# A nanobody interface with a halobacterial DUF7344 domain-containing protein

Target, a DUF7344 domain-containing protein from Halobacteria: MVGPQEADETANTVFEILSHQRRRYALECLREYENPLPLADLADEVAVREYDASLPEISAETVKRVYLSLYHTHVPKLAAAEYVRYSQDRDTVTLRVHSEQAEHLRAQLESSRPVTN

Starting nanobody (VHH): QVQLQESGGGLVQAGGSLRLSCAASGSTFSIKAMGWYRQAPGKEREFVAGINRDGNTNYADSVKGRFTISRDNDTVYLQMNSLKPEDTAVYYCAASLLFVLKYLGSVDYWGQGTQVTVSS

Predicted structure:
Amino acid sequence: MVGPQEADETANTVFEILSHQRRRYALECLREYENPLPLADLADEVAVREYDASLPEISAETVKRVYLSLYHTHVPKLAAAEYVRYSQDRDTVTLRVHSEQAEHLRAQLESSRPVTN
Amino acid sequence: QVQLQESGGGLVQAGGSLRLSCAASGSTFSIKAMGWYRQAPGKEREFVAGINRDGNTNYADSVKGRFTISRDNDTVYLQMNSLKPEDTAVYYCAASLLFVLKYLGSVDYWGQGTQVTVSS
Repeated sequence: MVGPQEADETANTVFEILSHQRRRYALECLREYENPLPLADLADEVAVREYDASLPEISAETVKRVYLSLYHTHVPKLAAAEYVRYSQDRDTVTLRVHSEQAEHLRAQLESSRPVTN
Repeated sequence: QVQLQESGGGLVQAGGSLRLSCAASGSTFSIKAMGWYRQAPGKEREFVAGINRDGNTNYADSVKGRFTISRDNDTVYLQMNSLKPEDTAVYYCAASLLFVLKYLGSVDYWGQGTQVTVSS
């Protein structure tokens, strides 16, 4: 079956990536900074957004949990989807900019809305 | 502890220019970003411009092309050209321990504010 009911696997992947708020915050930070960011600094940025608090008000344990979640789960998902590049040697994350997929992601992040299928 | 001291506000006619300064003192080595927010009566405080230690600059769309932020050590400057009545506000120096000043929640230190009034 073809025509208007054809599934869009790219839209489904983008929806999955943006379904977690931590991944959305991480992408927002990386887009706004536009340079390689150490994962520890990304964790700080994300923690401040998630907890709506200044960095000194957030416990070191909380930031460590955000860091570990980024390291073990979210950065791997973002890298597999080619939204970011992770450098193991430097422990840094960089936003990857690719064609139409990156442009759709940018527009959705600016609107603060999840990408739909 | 960081203290921020603004100067350079005042009254100016539309089309004119002003230059704001903000000097940071105290434990400034951990500051990663500095810049400016503004608040007009009855409105929310809004981001104007920011510069981080890497030299990366950001501007609100409403001021892009008219305002220029710059840094010399722990002092930041905001050159405001082609001023409009809608630029009238209290301008606050802001500093952050994070890189992205554009997010209001990242601001760790505020100045006392300096009034900018643009008359038609």

The site was largely helical and combined acidic and hydrophobic side chains. In the starting binder's CDR3, Leu97 lay against target Pro56, Leu98 against target Asp44, Glu45 and Val48, and Phe99 against target Tyr33 and Leu37. Binder Val100 met target Glu32 and Glu45, and binder Tyr103 met target Arg49. From CDR1, Lys32 formed a salt bridge with target Asp41.

All structures and binding outcomes here came from computation, not experiment. Each candidate applied one or more swaps to the reference, the best design so far. Numbering is sequential along each chain rather than by an antibody scheme, and residues belong to the binder unless marked as the target's.

## The CDR3 patch and its margins

Relative to the starting reference, L97F, Y103S, G105V and S106A made candidate 1 a poorer predicted binder. Leu97 and Tyr103 had rested on target Pro56 and Arg49, while Gly105 grazed target Val48 and Ser106 lacked a steady partner. The candidate could not be placed reliably, so its contacts were unknown.

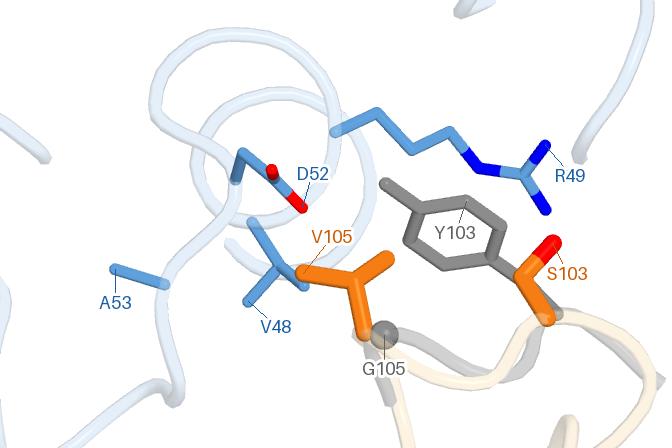
Y103S and G105V, overlaid on the earlier pose near target Val48 and Arg49, with old side chains gray, new ones orange and target residues blue. Only one of the repeated predictions is pictured each time, with dashes for its possible hydrogen bonds; only those that persist from model to model count as bonds in the text.

Candidate 2 combined T28I, K102P, L104R and D108N, which were predicted to be strongly detrimental to binding. Of the replaced residues, only Asp108 had reached the target, brushing its Ser54. No dependable pose emerged. The old contacts did not explain this, although proline may have distorted CDR3.

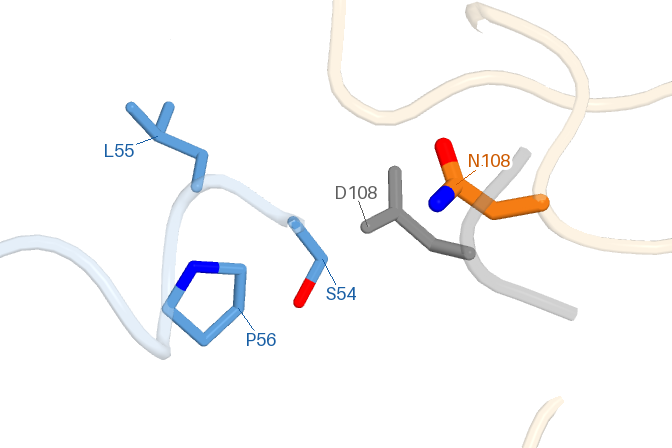
D108N beside target Ser54, Leu55 and Pro56.

Candidate 3 carried D54L, L98V, F99Y and G105P, which greatly worsened modelled binding. Asp54 and Gly105 had been peripheral, but Leu98 and Phe99 had covered the middle of the site. The binding mode became uncertain, perhaps through disturbed central packing, though no single swap could be blamed.

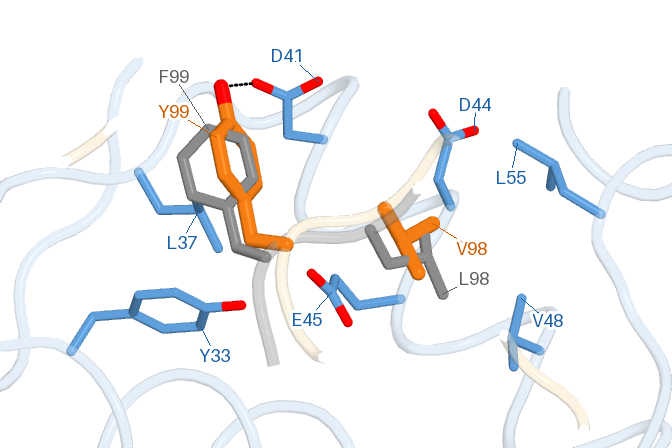
F99Y and L98V near target Tyr33, Leu37, Asp44, Glu45 and Val48.

Of the reference and candidate 4, bearing N52W alone, the better predicted binder was the reference, by far. Asn52 in CDR2 had only skimmed target Tyr33, yet tryptophan left no credible placement. The bulky indole probably needed more room than this position offered.

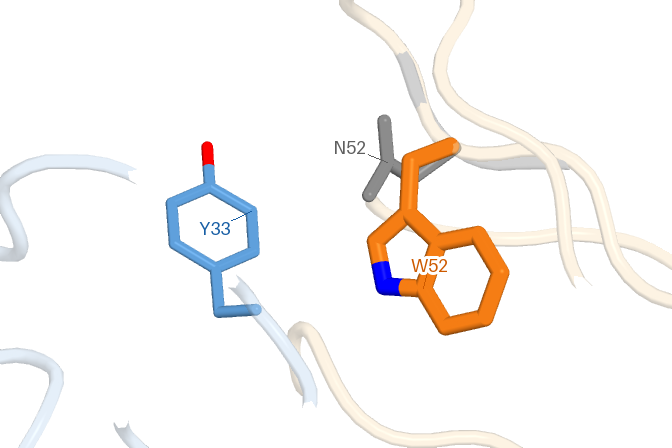
N52W, overlaid on the earlier pose beside target Tyr33.

## CDR3 opposite target Tyr33 and Leu37

In candidate 5, F99Y and D108P sharply lowered predicted affinity. Phe99 had engaged target Tyr33 and Leu37 and made a backbone hydrogen bond to target Glu45, whereas Asp108 sat at the rim. With the new arrangement unresolved, either the added hydroxyl or the rigid proline could have been responsible.

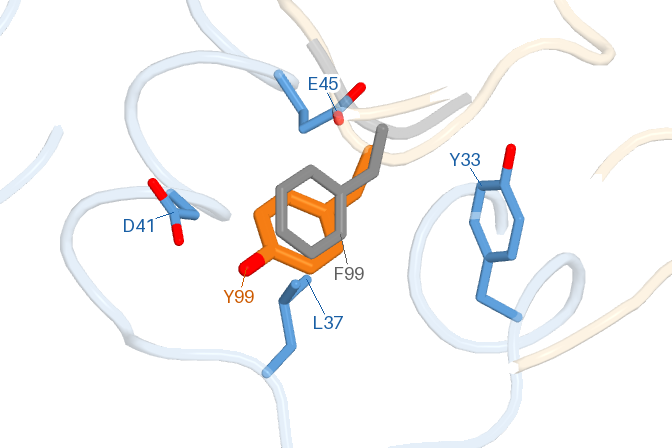
F99Y among target Tyr33, Leu37, Asp41 and Glu45.

After L97I, L98A, F99L and Y103Q, the computed affinity of candidate 6 was much lower. Every replaced side chain had lain against the target, and no trustworthy complex formed in the model. Trimming Leu98 while removing both aromatic rings plausibly sacrificed too much nonpolar surface.

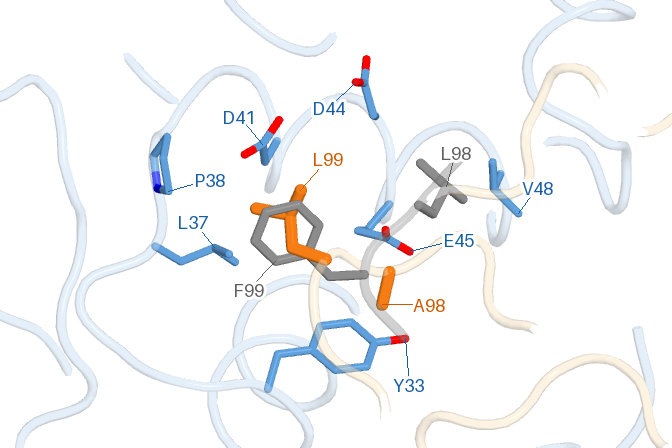
F99L and L98A near target Tyr33, Leu37, Asp44, Glu45 and Val48.

Relative to the reference, F99R and Y103R made candidate 7 a far poorer predicted binder. The rings had contacted target Tyr33, Leu37 and Arg49, and the arginines could not be positioned with confidence. Despite the nearby acids, a charged group may have suited the nonpolar surroundings of position 99 poorly.

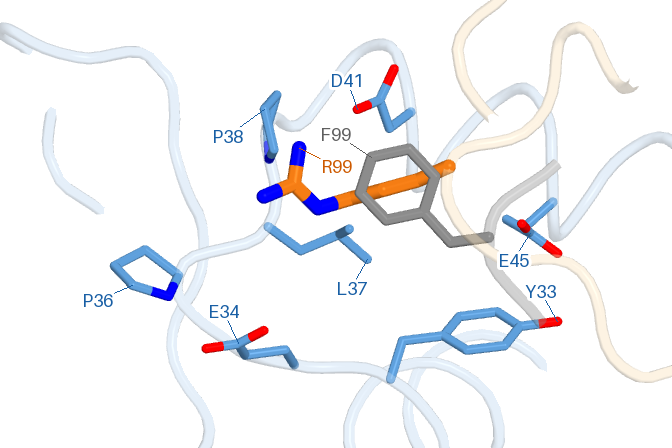
F99R with target Tyr33, Leu37, Asp41 and Glu45.

F99M, alone in candidate 8, was predicted to be beneficial for binding. Methionine kept the contacts with target Tyr33 and Leu37 and the backbone hydrogen bond to target Glu45, and also reached target Asp41. Lys32 gained a salt bridge with target Asp44. A flexible, unbranched hydrophobic chain may have let the surfaces settle closer. This candidate became the reference.

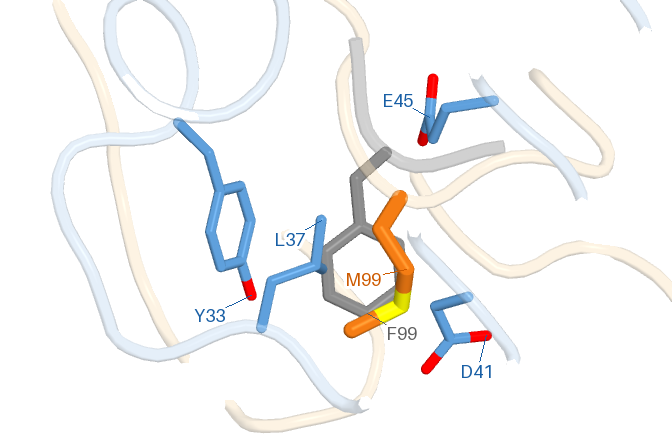
F99M among target Tyr33, Leu37, Asp41 and Glu45.

## Target Arg49 and the edges of the site

Candidate 9 introduced Y103L, which greatly worsened predicted binding. Tyr103 had lain along target Arg49, and with leucine the binder had no well-defined position. A shorter, branched side chain probably could not replace the ring's broad contact with arginine.

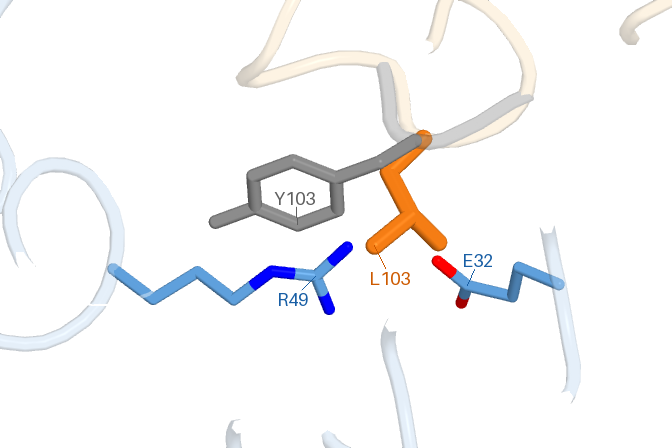
Y103L, overlaid on the earlier pose near target Glu32 and Arg49.

Between the reference and candidate 10, with N52V, D54P, L104E and G105M, the prediction strongly favored the reference. There, Asn52 now hydrogen-bonded to target Tyr33, while the other replaced residues made little or no contact. The candidate's placement was unreliable. Valine cannot form a side-chain hydrogen bond, one possible cause among several.

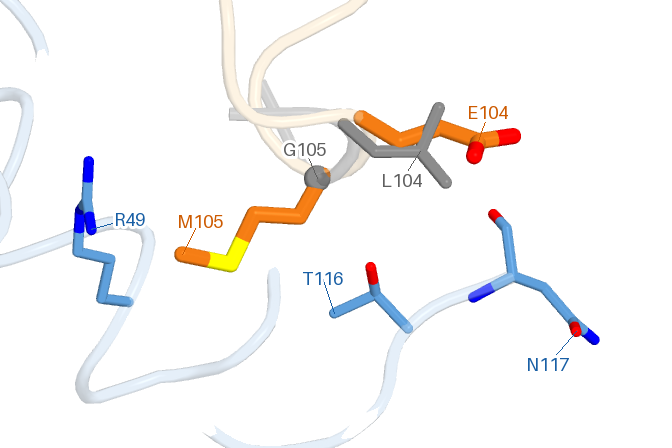
G105M and L104E, overlaid on the earlier pose with target Arg49, Thr116 and Asn117.

In candidate 11, L97F and Y103R kept predicted affinity about unchanged. Phe97 retained target Pro56 and added target Leu55, and Asp108 gained a hydrogen bond to target Ser54. Arg103 lay against target Arg49, as tyrosine had, despite their like charges. The added contacts brought no clear advantage, and the reference stood.

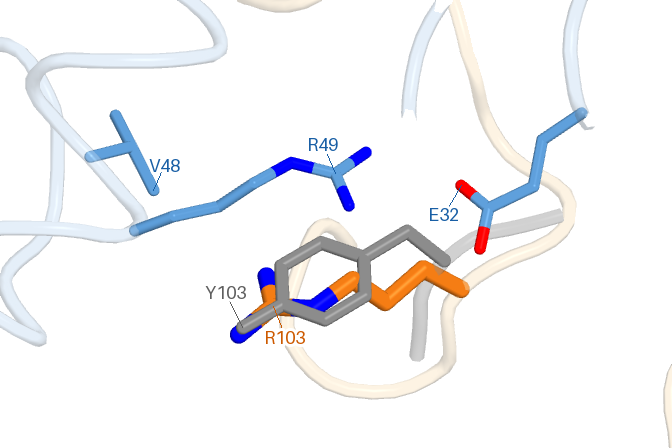
Y103R near target Glu32, Val48 and Arg49.

After D108N, the expected affinity of candidate 12 was about the same. Aspartate had brushed target Ser54, and asparagine made only glancing contact with target Ser54 and Pro56. Charge seemed to matter little at this edge, and the reference was retained.

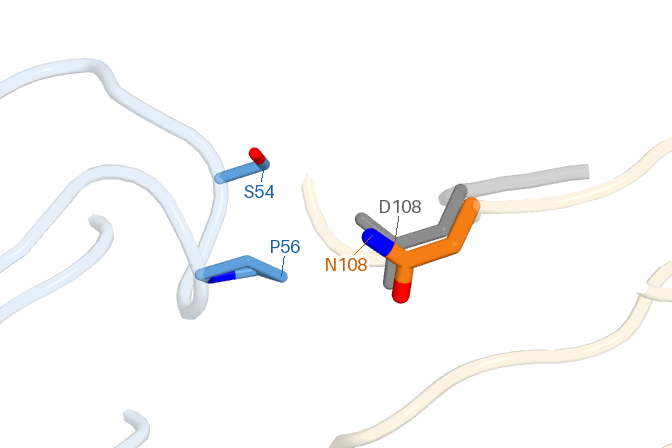
D108N beside target Ser54 and Pro56.

## The loops across the target's acidic face

Relative to the reference, M99L and V100P made candidate 13 a much poorer predicted binder. Met99 and Val100 had both contacted target Tyr33 and made backbone hydrogen bonds to target Glu45. No reliable pose remained. Proline lacks an amide hydrogen and may have broken that bonding, although leucine's effect was not separated.

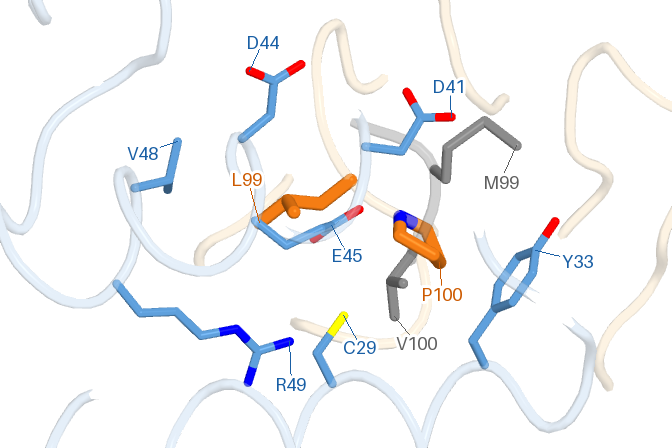
M99L and V100P, overlaid on the earlier pose near target Cys29, Tyr33, Asp41 and Glu45.

N56I, V100I, Y103R and D108N, together in candidate 14, were predicted to benefit binding. Ile56 exchanged a hydrogen bond to target Tyr33 for packing against it and stayed beside target Asn35. Ile100 reached target Cys29 in place of target Glu32, keeping its contacts with target Tyr33 and Glu45, including the backbone hydrogen bond. Arg103 remained against target Arg49, and Asn108 stayed marginal. Because Y103R and D108N had appeared in neutral candidates, the isoleucines were the likelier contributors. All four swaps entered the new reference.

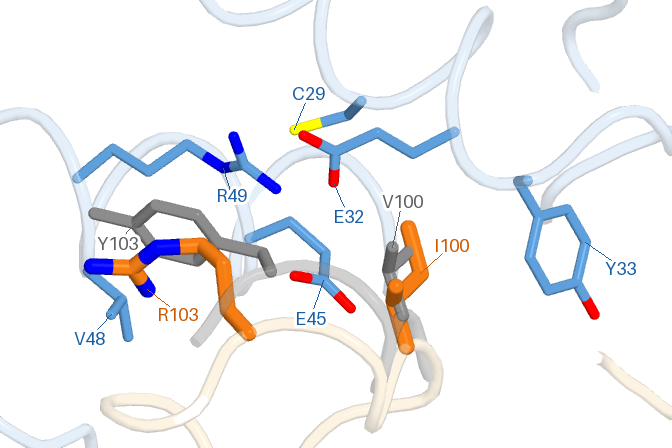
V100I and Y103R near target Cys29, Tyr33, Glu45 and Arg49.

Candidate 15 added N58L and K102R, which improved modelled binding. Leu58 only grazed target Glu32, as asparagine had. Arg102 made light contact with the same residue, whereas lysine had lacked a steady partner. Charge attraction may have helped, but such faint contacts did not explain the gain. Both swaps were carried forward.

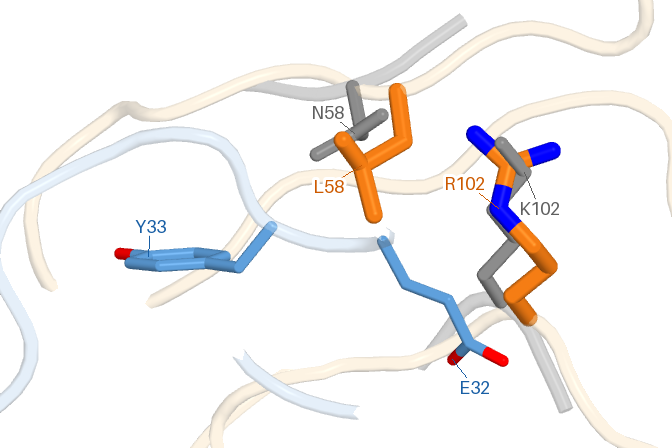
N58L and K102R near target Glu32 and Tyr33.

Of the new reference and candidate 16, the I100V reversion, the reference was by far the better predicted binder. The pose shifted: Val100 kept its interactions with target Glu45 and met target Asp44, but lost target Cys29 and Tyr33, while Met99 left target Leu37. Valine had served in earlier designs, yet in this background isoleucine's extra methyl group apparently helped seat the loop.

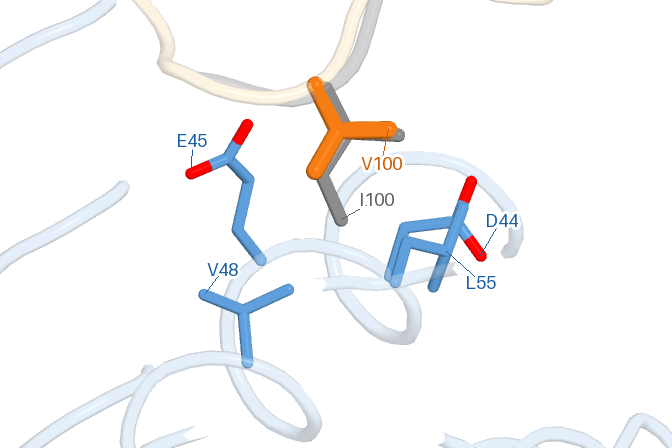
I100V, with the old binder overlaid on the new pose, near target Asp44, Glu45, Val48 and Leu55.

In candidate 17, K32R and L97F lowered predicted affinity. Arg32 preserved the salt bridges with target Asp41 and Asp44, and Phe97 still met target Pro56. Asn108 gained a hydrogen bond to target Ser54, but Met99 lost target Leu37. The larger side chains may have traded central packing for a less useful rim contact.

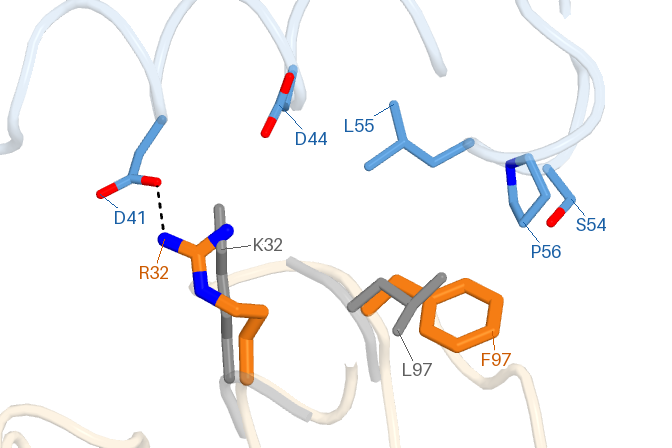
K32R and L97F near target Asp41, Asp44, Ser54 and Pro56.

## The interface as a whole

The best design was candidate 15, predicted to bind far better than the starting nanobody. It carried N56I, N58L, F99M, V100I, K102R, Y103R and D108N.

Final nanobody: QVQLQESGGGLVQAGGSLRLSCAASGSTFSIKAMGWYRQAPGKEREFVAGINRDGITLYADSVKGRFTISRDNDTVYLQMNSLKPEDTAVYYCAASLLMILRRLGSVNYWGQGTQVTVSS

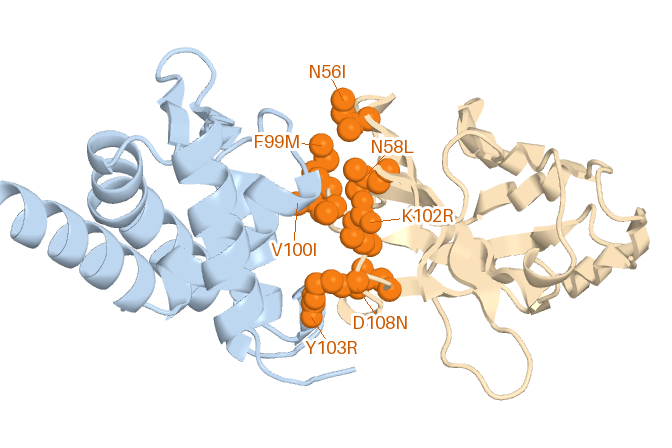
The final complex, with the target pale blue, the binder pale orange and side chains that differ from the start as orange spheres.

The predictions favored a hydrophobic CDR3 core: Leu98 against target Asp44, Glu45 and Val48, flexible Met99 against target Leu37 and Asp41, and Ile100 against target Cys29 and Tyr33. Backbone hydrogen bonds tied positions 99 and 100 to target Glu45.

Around this core, the favored design set positive Lys32 opposite target Asp41 and Asp44, with Arg53 also pairing with target Asp41. Small, polar Asn52 and nonpolar Ile56 met target Tyr33, and Leu97 covered target Pro56. Position 103 accepted tyrosine or arginine, both long side chains with flat ends, against target Arg49.

Single swaps argued against tryptophan at 52, leucine at 103 and, in the final background, valine at 100. With less certainty, because the swaps came in groups, the predictions also disfavored loop prolines, smaller residues at 98, and tyrosine, leucine or arginine at 99.